Reading the mutations in a nanobody designed against a DUF2442 protein

The target is a DUF2442 domain-containing protein from Pseudomonadota.

Target sequence: MFPDVIAVETLPDYCLLLTFANNEQKRFDMKPYLHATVFQPLKDPNIFNRAHVDYGTVAWSDDIDIAPETLYSLSV

Starting nanobody: QVQLVESGGALVQPGGSLRLSCAASGFTSPLRYYRWYRQAPGKEREWVAGMDTVFGFTSYEDSVKGRFTISRDDARNTVYLQMNSLKPEDTAVYYCNVWRRGDYWGQGTQVTVSS

Here is the predicted structure of the unmutated complex.
């Protein structure tokens, strides 16, 4: 149901440009998530910019990731 | 050793209710992304419900929306699926899934809805 993320690019203002395995390209706004404790380190742009694809989704570290269905469902 | 154990599957009549449980163990940090899947005989495994505890939302497959509710008990590291108004087409093996840099699956619990 939910396609894998195959590429990620960081955009200004805590946004991600996502490419999914179904050939869709969508934008995800990370700002609403930054208040969550697990995501607070991402407020530092040097950490946010480390976004990468791991296990078919976006991760920043072993402890900081987003589920693929969340990215697909909330991206525009 | 990571383990997911489902329970609560049973034979019930149409219109009945069941509550499935999934106990998770062996994970080193809090689980954030829980799902239920099901597989009917001769069909592919299909997503039923999901919970993203970080954003605080739940989602459901259209055919179960309003009848099924996913929930959790963080103190026991357990996720539930409350199934109401059961129909024969809900008959399947139900699988708990935790997403943590990939999928972790339980062995499944059989739900049969038949008169």
């Amino acid at each position: 149901m939910f396609p894998d993320v195959i590429a990620v690019e960081t955009l200004p203002d805590y946004c991600l440009l996502l490419t999914f395995a179904n050939n869709e390209q969508k934008r995800f706004d990370m700002k609403p998530y930054l208040h969550a404790t697990v995501f607070q380190p991402l407020k530092d742009p040097n950490i946010f910019n480390r976004a990468h694809v791991d296990y078919g989704t976006v991760a920043w570290s072993d402890d900081i990731d987003i589920a693929p269905e969340t990215l697909y469902s909330l991206s525009v | 050793q990571v383990q997911l154990v489902e329970s609560g599957g049973a034979l019930v009549q149409p219109g009945g209710s069941l509550r499935l449980s999934c106990a998770a163990s062996g994970f080193t940090s809090p689980l954030r992304y829980y799902r239920w899947y099901r597989q009917a005989p001769g069909k592919e495994r299909e997503w039923v419900a999901g919970m993203d505890t970080v954003f605080g939302f739940t989602s459901y497959e259209d055919s179960v929306k309003g009848r099924f509710t996913i929930s959790r008990d963080d103190a026991r590291n357990t996720v539930y699926l409350q199934m109401n108004s059961l129909k024969p087409e809900d008959t399947a093996v139900y699988y708990c899934n935790v997403w943590r840099r990939g999928d972790y699956w339980g062995q499944g619990t059989q739900v049969t809805v038949s008169s």

All structures and outcomes here are computed by a prediction model rather than measured, and real binding may differ.

Q: What does R32G, in the binder's CDR1, do to the starting design?

A: The variant is predicted to bind worse. R32 forms a salt bridge with target D65. Glycine removes that side chain, and the model can no longer place the nanobody reliably. The starting design remains the parent, the design each variant is built on and compared with.

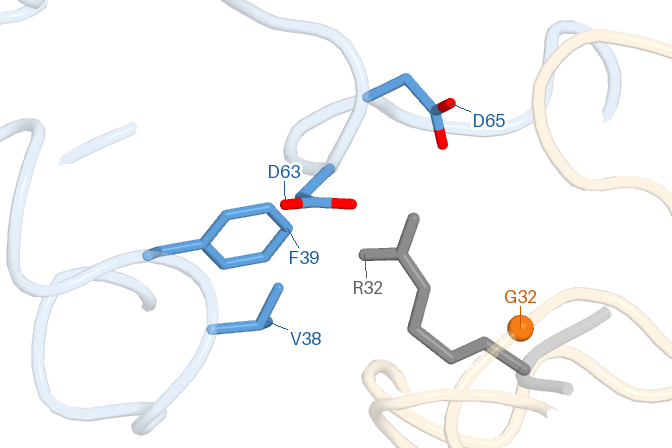
R32G near target V38, F39, D63 and D65, with the old side chain gray, the new residue orange and the target blue. The close-ups each come from a single predicted structure, whose polar contacts are dashed; the text follows the consensus of the predictions, so the two can differ.

Q: What about R32K, which keeps the positive charge?

A: Predicted binding is unchanged. Lysine makes no lasting target contact, so a positive charge near this acidic patch may matter more than the salt bridge itself. The parent keeps R32.

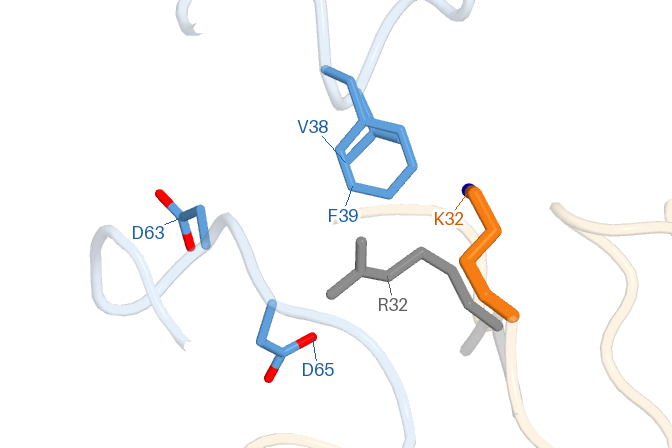
R32K beside target V38, F39, D63 and D65.

Q: What follows when Y34F removes a hydroxyl from CDR1?

A: By the model, binding is about as likely as before. Neither ring touches the target steadily, which probably explains the indifference. Y34 stays.

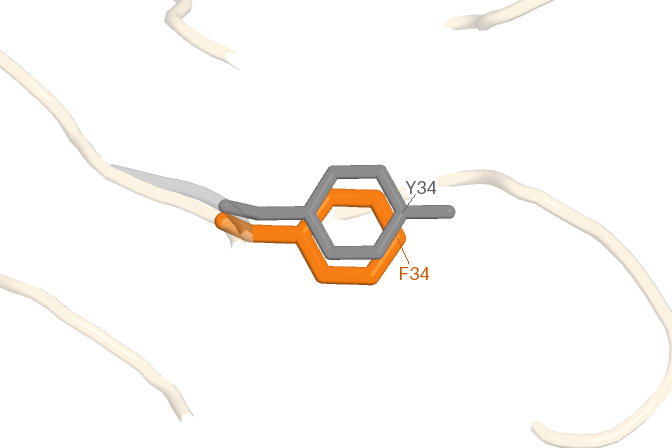
Y34F, with no target residue close enough to draw.

Q: How does R101N, in CDR3, fare?

A: It is predicted to impair binding. R101 forms salt bridges with target D54 and D62 and lies against target Y55. With the shorter, neutral asparagine, the complex becomes uncertain, suggesting that reach, charge or both are useful here.

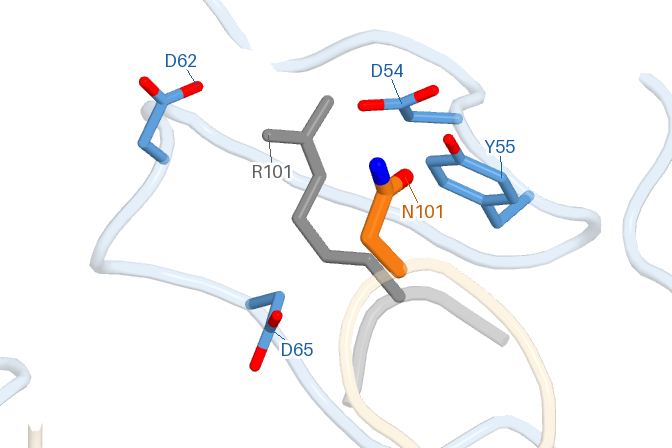
R101N laid onto the parent's pose, with target D54, Y55, D62 and D65.

Q: What happens when R35L puts a hydrophobic side chain in CDR1?

A: Predicted binding is reduced. Leucine cannot replace the salt bridge from R35 to target E69, which may be why the model finds no convincing arrangement for this variant.

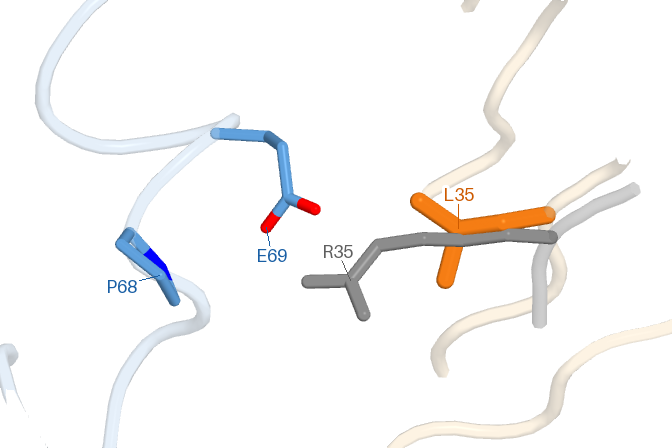
R35L next to target P68 and E69.

Q: What does adding a hydroxyl in CDR2, with F57Y, do?

A: Predicted binding stays about the same. F57 rests on target T70, whereas tyrosine lies against target S73 and L74 and hydrogen bonds to S73. Either ring seems to suit this helix, and F57 is retained.

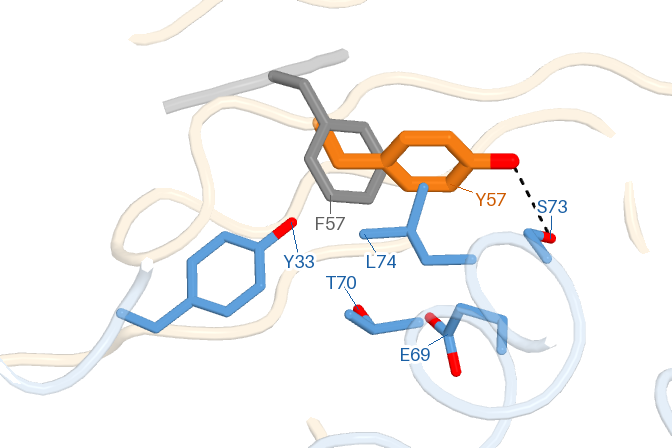
F57Y among target Y33, E69, T70, S73 and L74.

Q: What comes of W99L, a smaller hydrophobic residue in CDR3?

A: The variant is predicted to bind far better and becomes the parent. Tryptophan touches target T57, D65, A67 and P68, while leucine touches target Y55 and A67. Binder R32 gains a hydrogen bond to the backbone of target D63, and binder Y33 settles against target D65, although binder R101 loses its salt bridge to target D54. Less bulk may let CDR1 seat more closely.

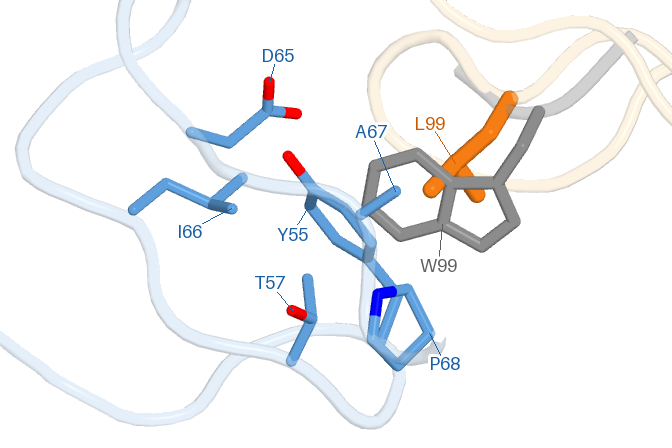
W99L with target Y55, T57, D65, I66, A67 and P68.

Q: How does the new parent respond to D52E, a longer acid in CDR2?

A: It becomes less likely to bind, by the model. D52 hydrogen bonds to target T70, which glutamate only grazes, and binder F55 loses contact with target F28 and I66. The charge is the same, so length is the likely problem.

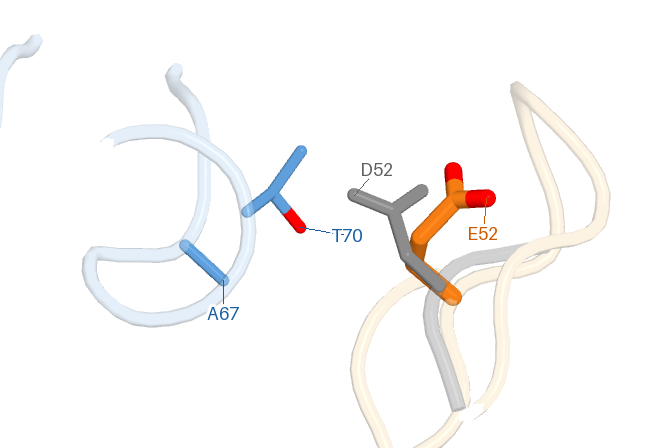
D52E beside target A67 and T70.

Q: What does a larger side chain in CDR2, S59Y, do?

A: Predicted binding is essentially unchanged, so S59 stays. Serine only brushes target E69, whereas tyrosine contacts target F2, E69, T70 and S73 and hydrogen bonds to T70. Binder W47 gains a hydrogen bond to target E69, but binder F55 loses target F28, I66 and T70. The gains and losses may cancel.

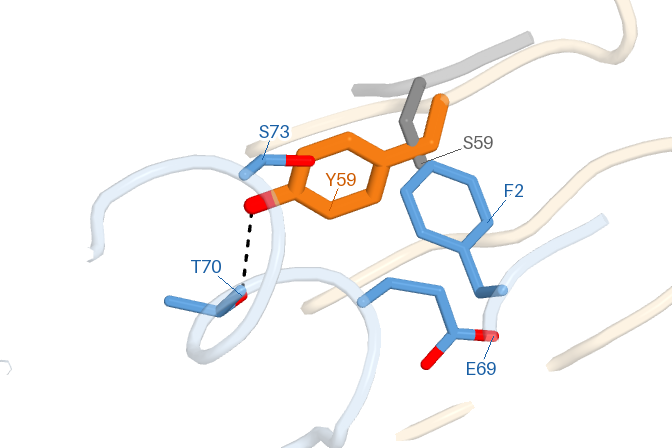
S59Y with target F2, E69, T70 and S73.

Q: How about F55Y, also in CDR2?

A: This variant is predicted to bind worse. F55 sits in a largely hydrophobic patch formed by target F28, Y33, F39, I66, T70 and L74. Tyrosine hydrogen bonds to target Y33 but keeps only that residue and L74 as neighbours. The patch probably accommodates a polar hydroxyl poorly.

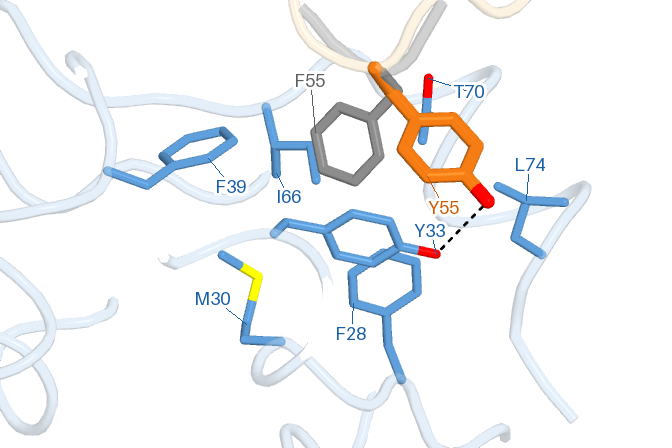
F55Y among target F28, M30, Y33, F39, I66, T70 and L74.

Q: And F55L, at the same position?

A: Predicted binding is improved, and the mutation joins W99L in the parent. Of phenylalanine's partners, leucine retains only target Y33 and F39, so the contacts do not explain the gain. A smaller, fully nonpolar side chain may simply fit more easily.

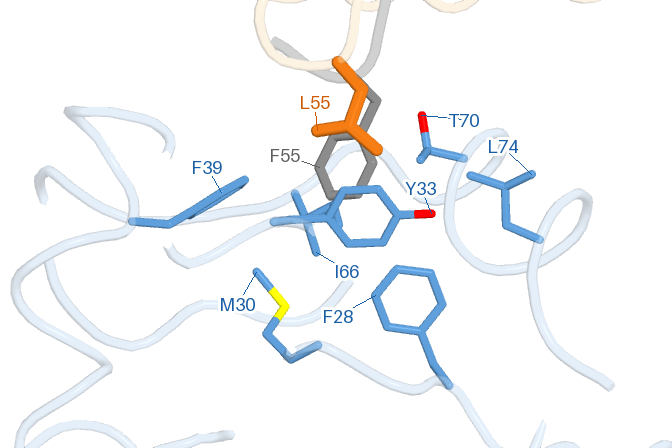
F55L among target F28, M30, Y33, F39, I66, T70 and L74.

Q: What does an aromatic residue do in CDR1, as R32W?

A: It is predicted to impair binding severely. Arginine's salt bridge to target D65 and hydrogen bond to the D63 backbone give way to packing against target V38, F39, I66 and A67. The nanobody shifts, and binder Y33 loses its hydrogen bond to the target D65 backbone. Hydrophobic contact seems a poor substitute for these polar links.

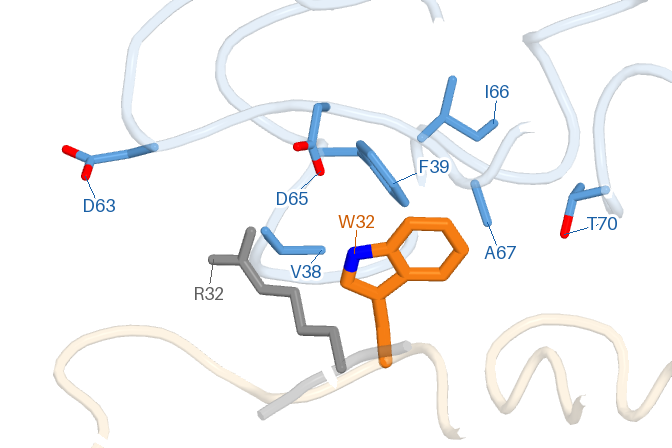
R32W with target V38, F39, D63, D65, I66, A67 and T70.

Q: What is the effect of G56D, which adds an acid to CDR2?

A: The variant is about as likely to bind as the parent, by the model. Neither residue engages the target consistently, and G56 is kept.

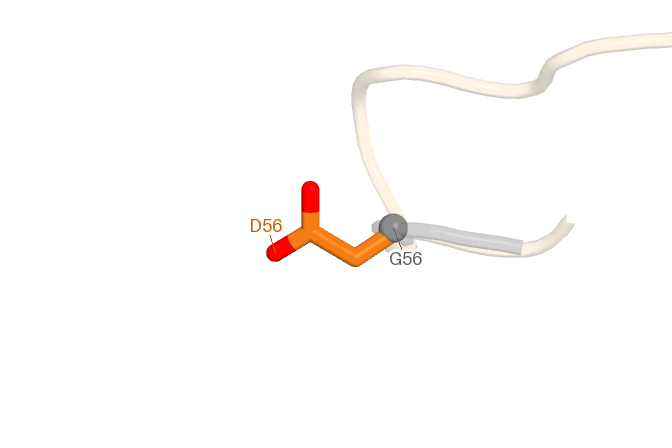
G56D, with no target residue near enough to show.

Q: What about an acid one position along, F57D?

A: Predicted binding is sharply reduced. In this parent, F57 covers target T70, S73 and L74, and with aspartate the model settles on no dependable binding mode. Losing the ring and adding negative charge near target E69 could both contribute.

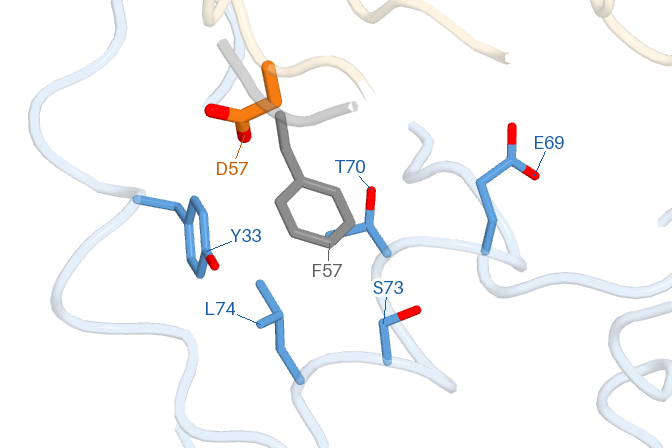
F57D near target Y33, E69, T70, S73 and L74.

Q: How does Y33I, in the binder's CDR1, turn out?

A: It is predicted to bind worse. The tyrosine hydrogen bonds to the backbone of target D65 and lies along D65, I66 and A67, while isoleucine reaches only A67. Binder D52 also loses its bond to target T70. A short, branched side chain without a hydroxyl seems ill suited to this target loop.

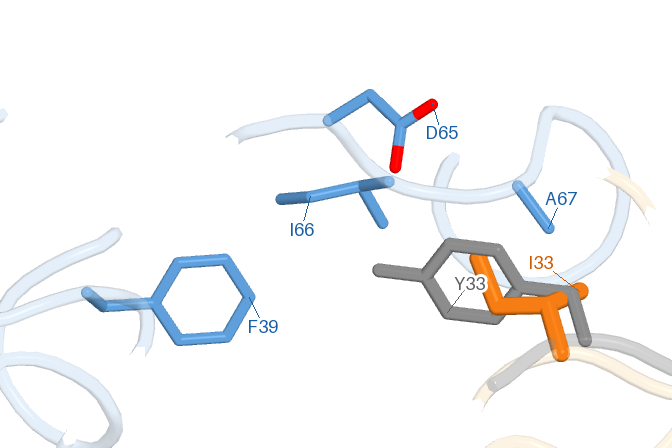
Y33I beside target F39, D65, I66 and A67.

Q: What does D52E do now that the parent carries L55?

A: The model makes it far less likely to bind. The hydrogen bond to target T70 is lost again, and glutamate only skims target Y33 and T70. Binder V54 loses target V38, and binder L55 loses target F39. In both backgrounds, the longer acid appears to disturb CDR2 packing.

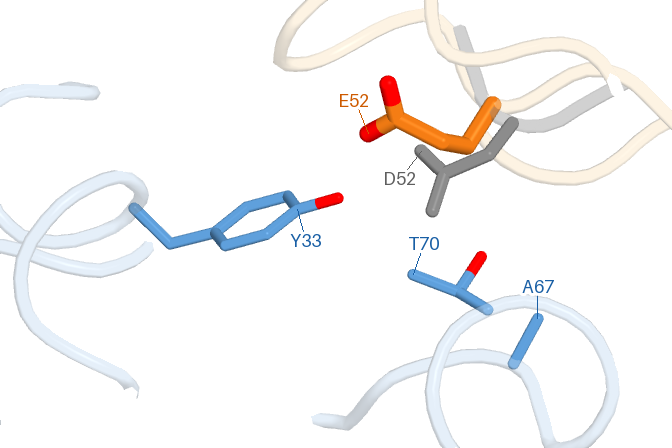
D52E with target Y33, A67 and T70.

Q: And what does S59Y do in this background?

A: It is predicted to improve binding and is carried forward. Where serine scarcely reaches target E69 and S73, tyrosine lies against both, and also contacts and hydrogen bonds to target T70. Binder W47 again gains a hydrogen bond to target E69. Unlike F55 earlier, binder L55 keeps its contacts, which may explain the different result, although binder F57 trades target T70 and S73 for target Y33.

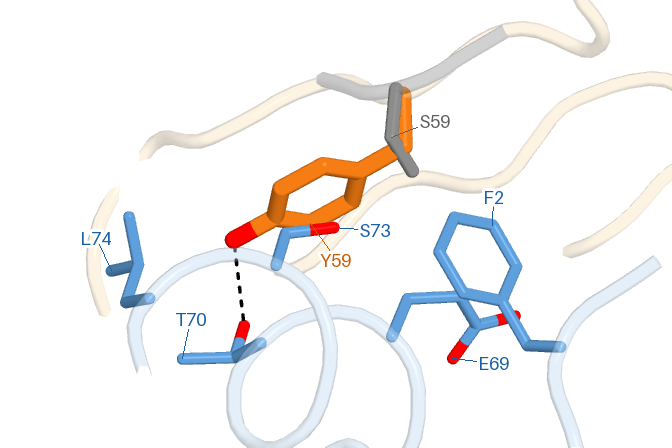
S59Y with target F2, E69, T70, S73 and L74.

Q: What follows when L99E places an acid in CDR3?

A: The variant is predicted to bind far worse, and the parent keeps L99. Leucine now rests against target Y55 and P68, whereas glutamate finds no stable partner. Binder Y33 also loses its packing against target D65, and binder R101 its packing against target D62. A negative charge probably suits neither this nonpolar spot nor the target acids around it.

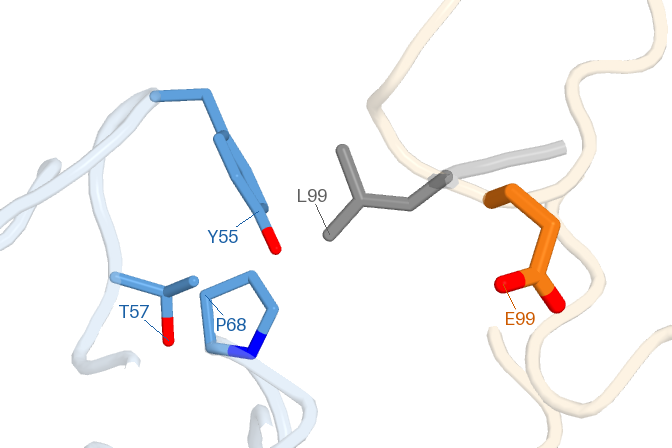
L99E near target Y55, T57 and P68.

Q: What happens with Y59L, back in CDR2?

A: Predicted binding is reduced, so Y59 stays. Leucine still touches target E69 and S73 but loses both the packing and the hydrogen bond at T70, and binder W47 loses its hold on target E69. Tyrosine's ring, its hydroxyl or both probably support this network.

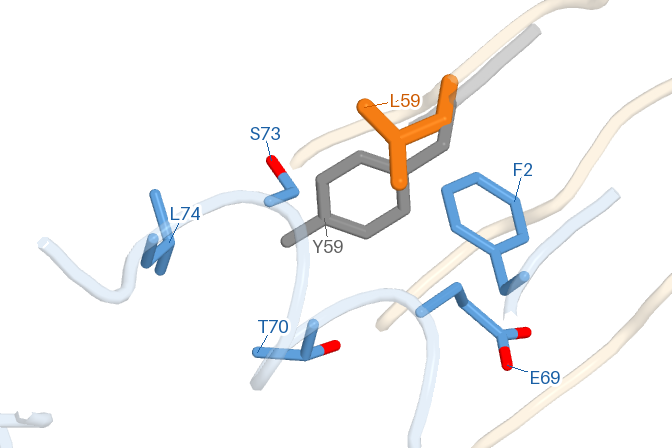
Y59L with target F2, E69, T70, S73 and L74.

The best design overall carries F55L, S59Y and W99L. It is predicted to bind far better than the starting nanobody, and the model is confident in its interface.

Final nanobody: QVQLVESGGALVQPGGSLRLSCAASGFTSPLRYYRWYRQAPGKEREWVAGMDTVLGFTYYEDSVKGRFTISRDDARNTVYLQMNSLKPEDTAVYYCNVLRRGDYWGQGTQVTVSS

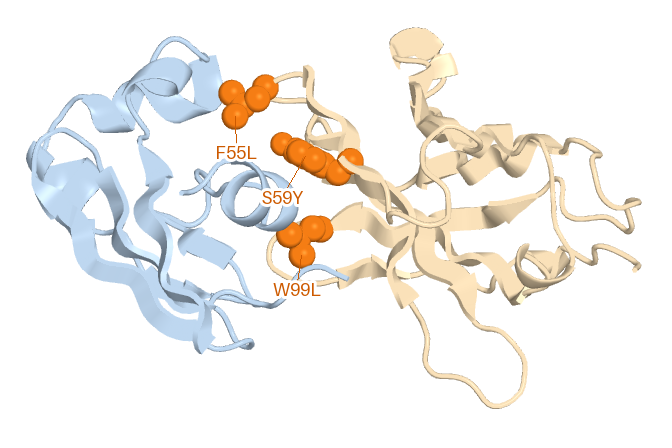
The whole final complex, with the target pale blue, the binder pale orange and the side chains from F55L, S59Y and W99L as orange spheres.

Against this target, the predictions favor positive side chains facing the acidic residues: arginine or lysine at binder position 32 near target D65, R35 against target E69, and R101 beside target Y55 and D62. They also favor well placed hydrogen bonds, from binder Y33 to the target D65 backbone and from binder D52 and Y59 to target T70. Y59 brings a predicted gain only in the parent with L55, and it may help the framework residue W47 hold target E69.

For the nonpolar surfaces, the model prefers moderate size at two binder positions: leucine at 55, against target Y33 and F39, and leucine at 99, against target Y55 and P68. Both outdo larger rings that touch more of the target. At binder position 57, beside the helix bearing target L74, either phenylalanine or tyrosine serves.

The predictions argue against replacing the three interface arginines with neutral residues, putting acids at binder positions 57 or 99, lengthening D52 to glutamate, placing tyrosine at 55, or trading the binder's tyrosines at 33 and 59 for aliphatic side chains.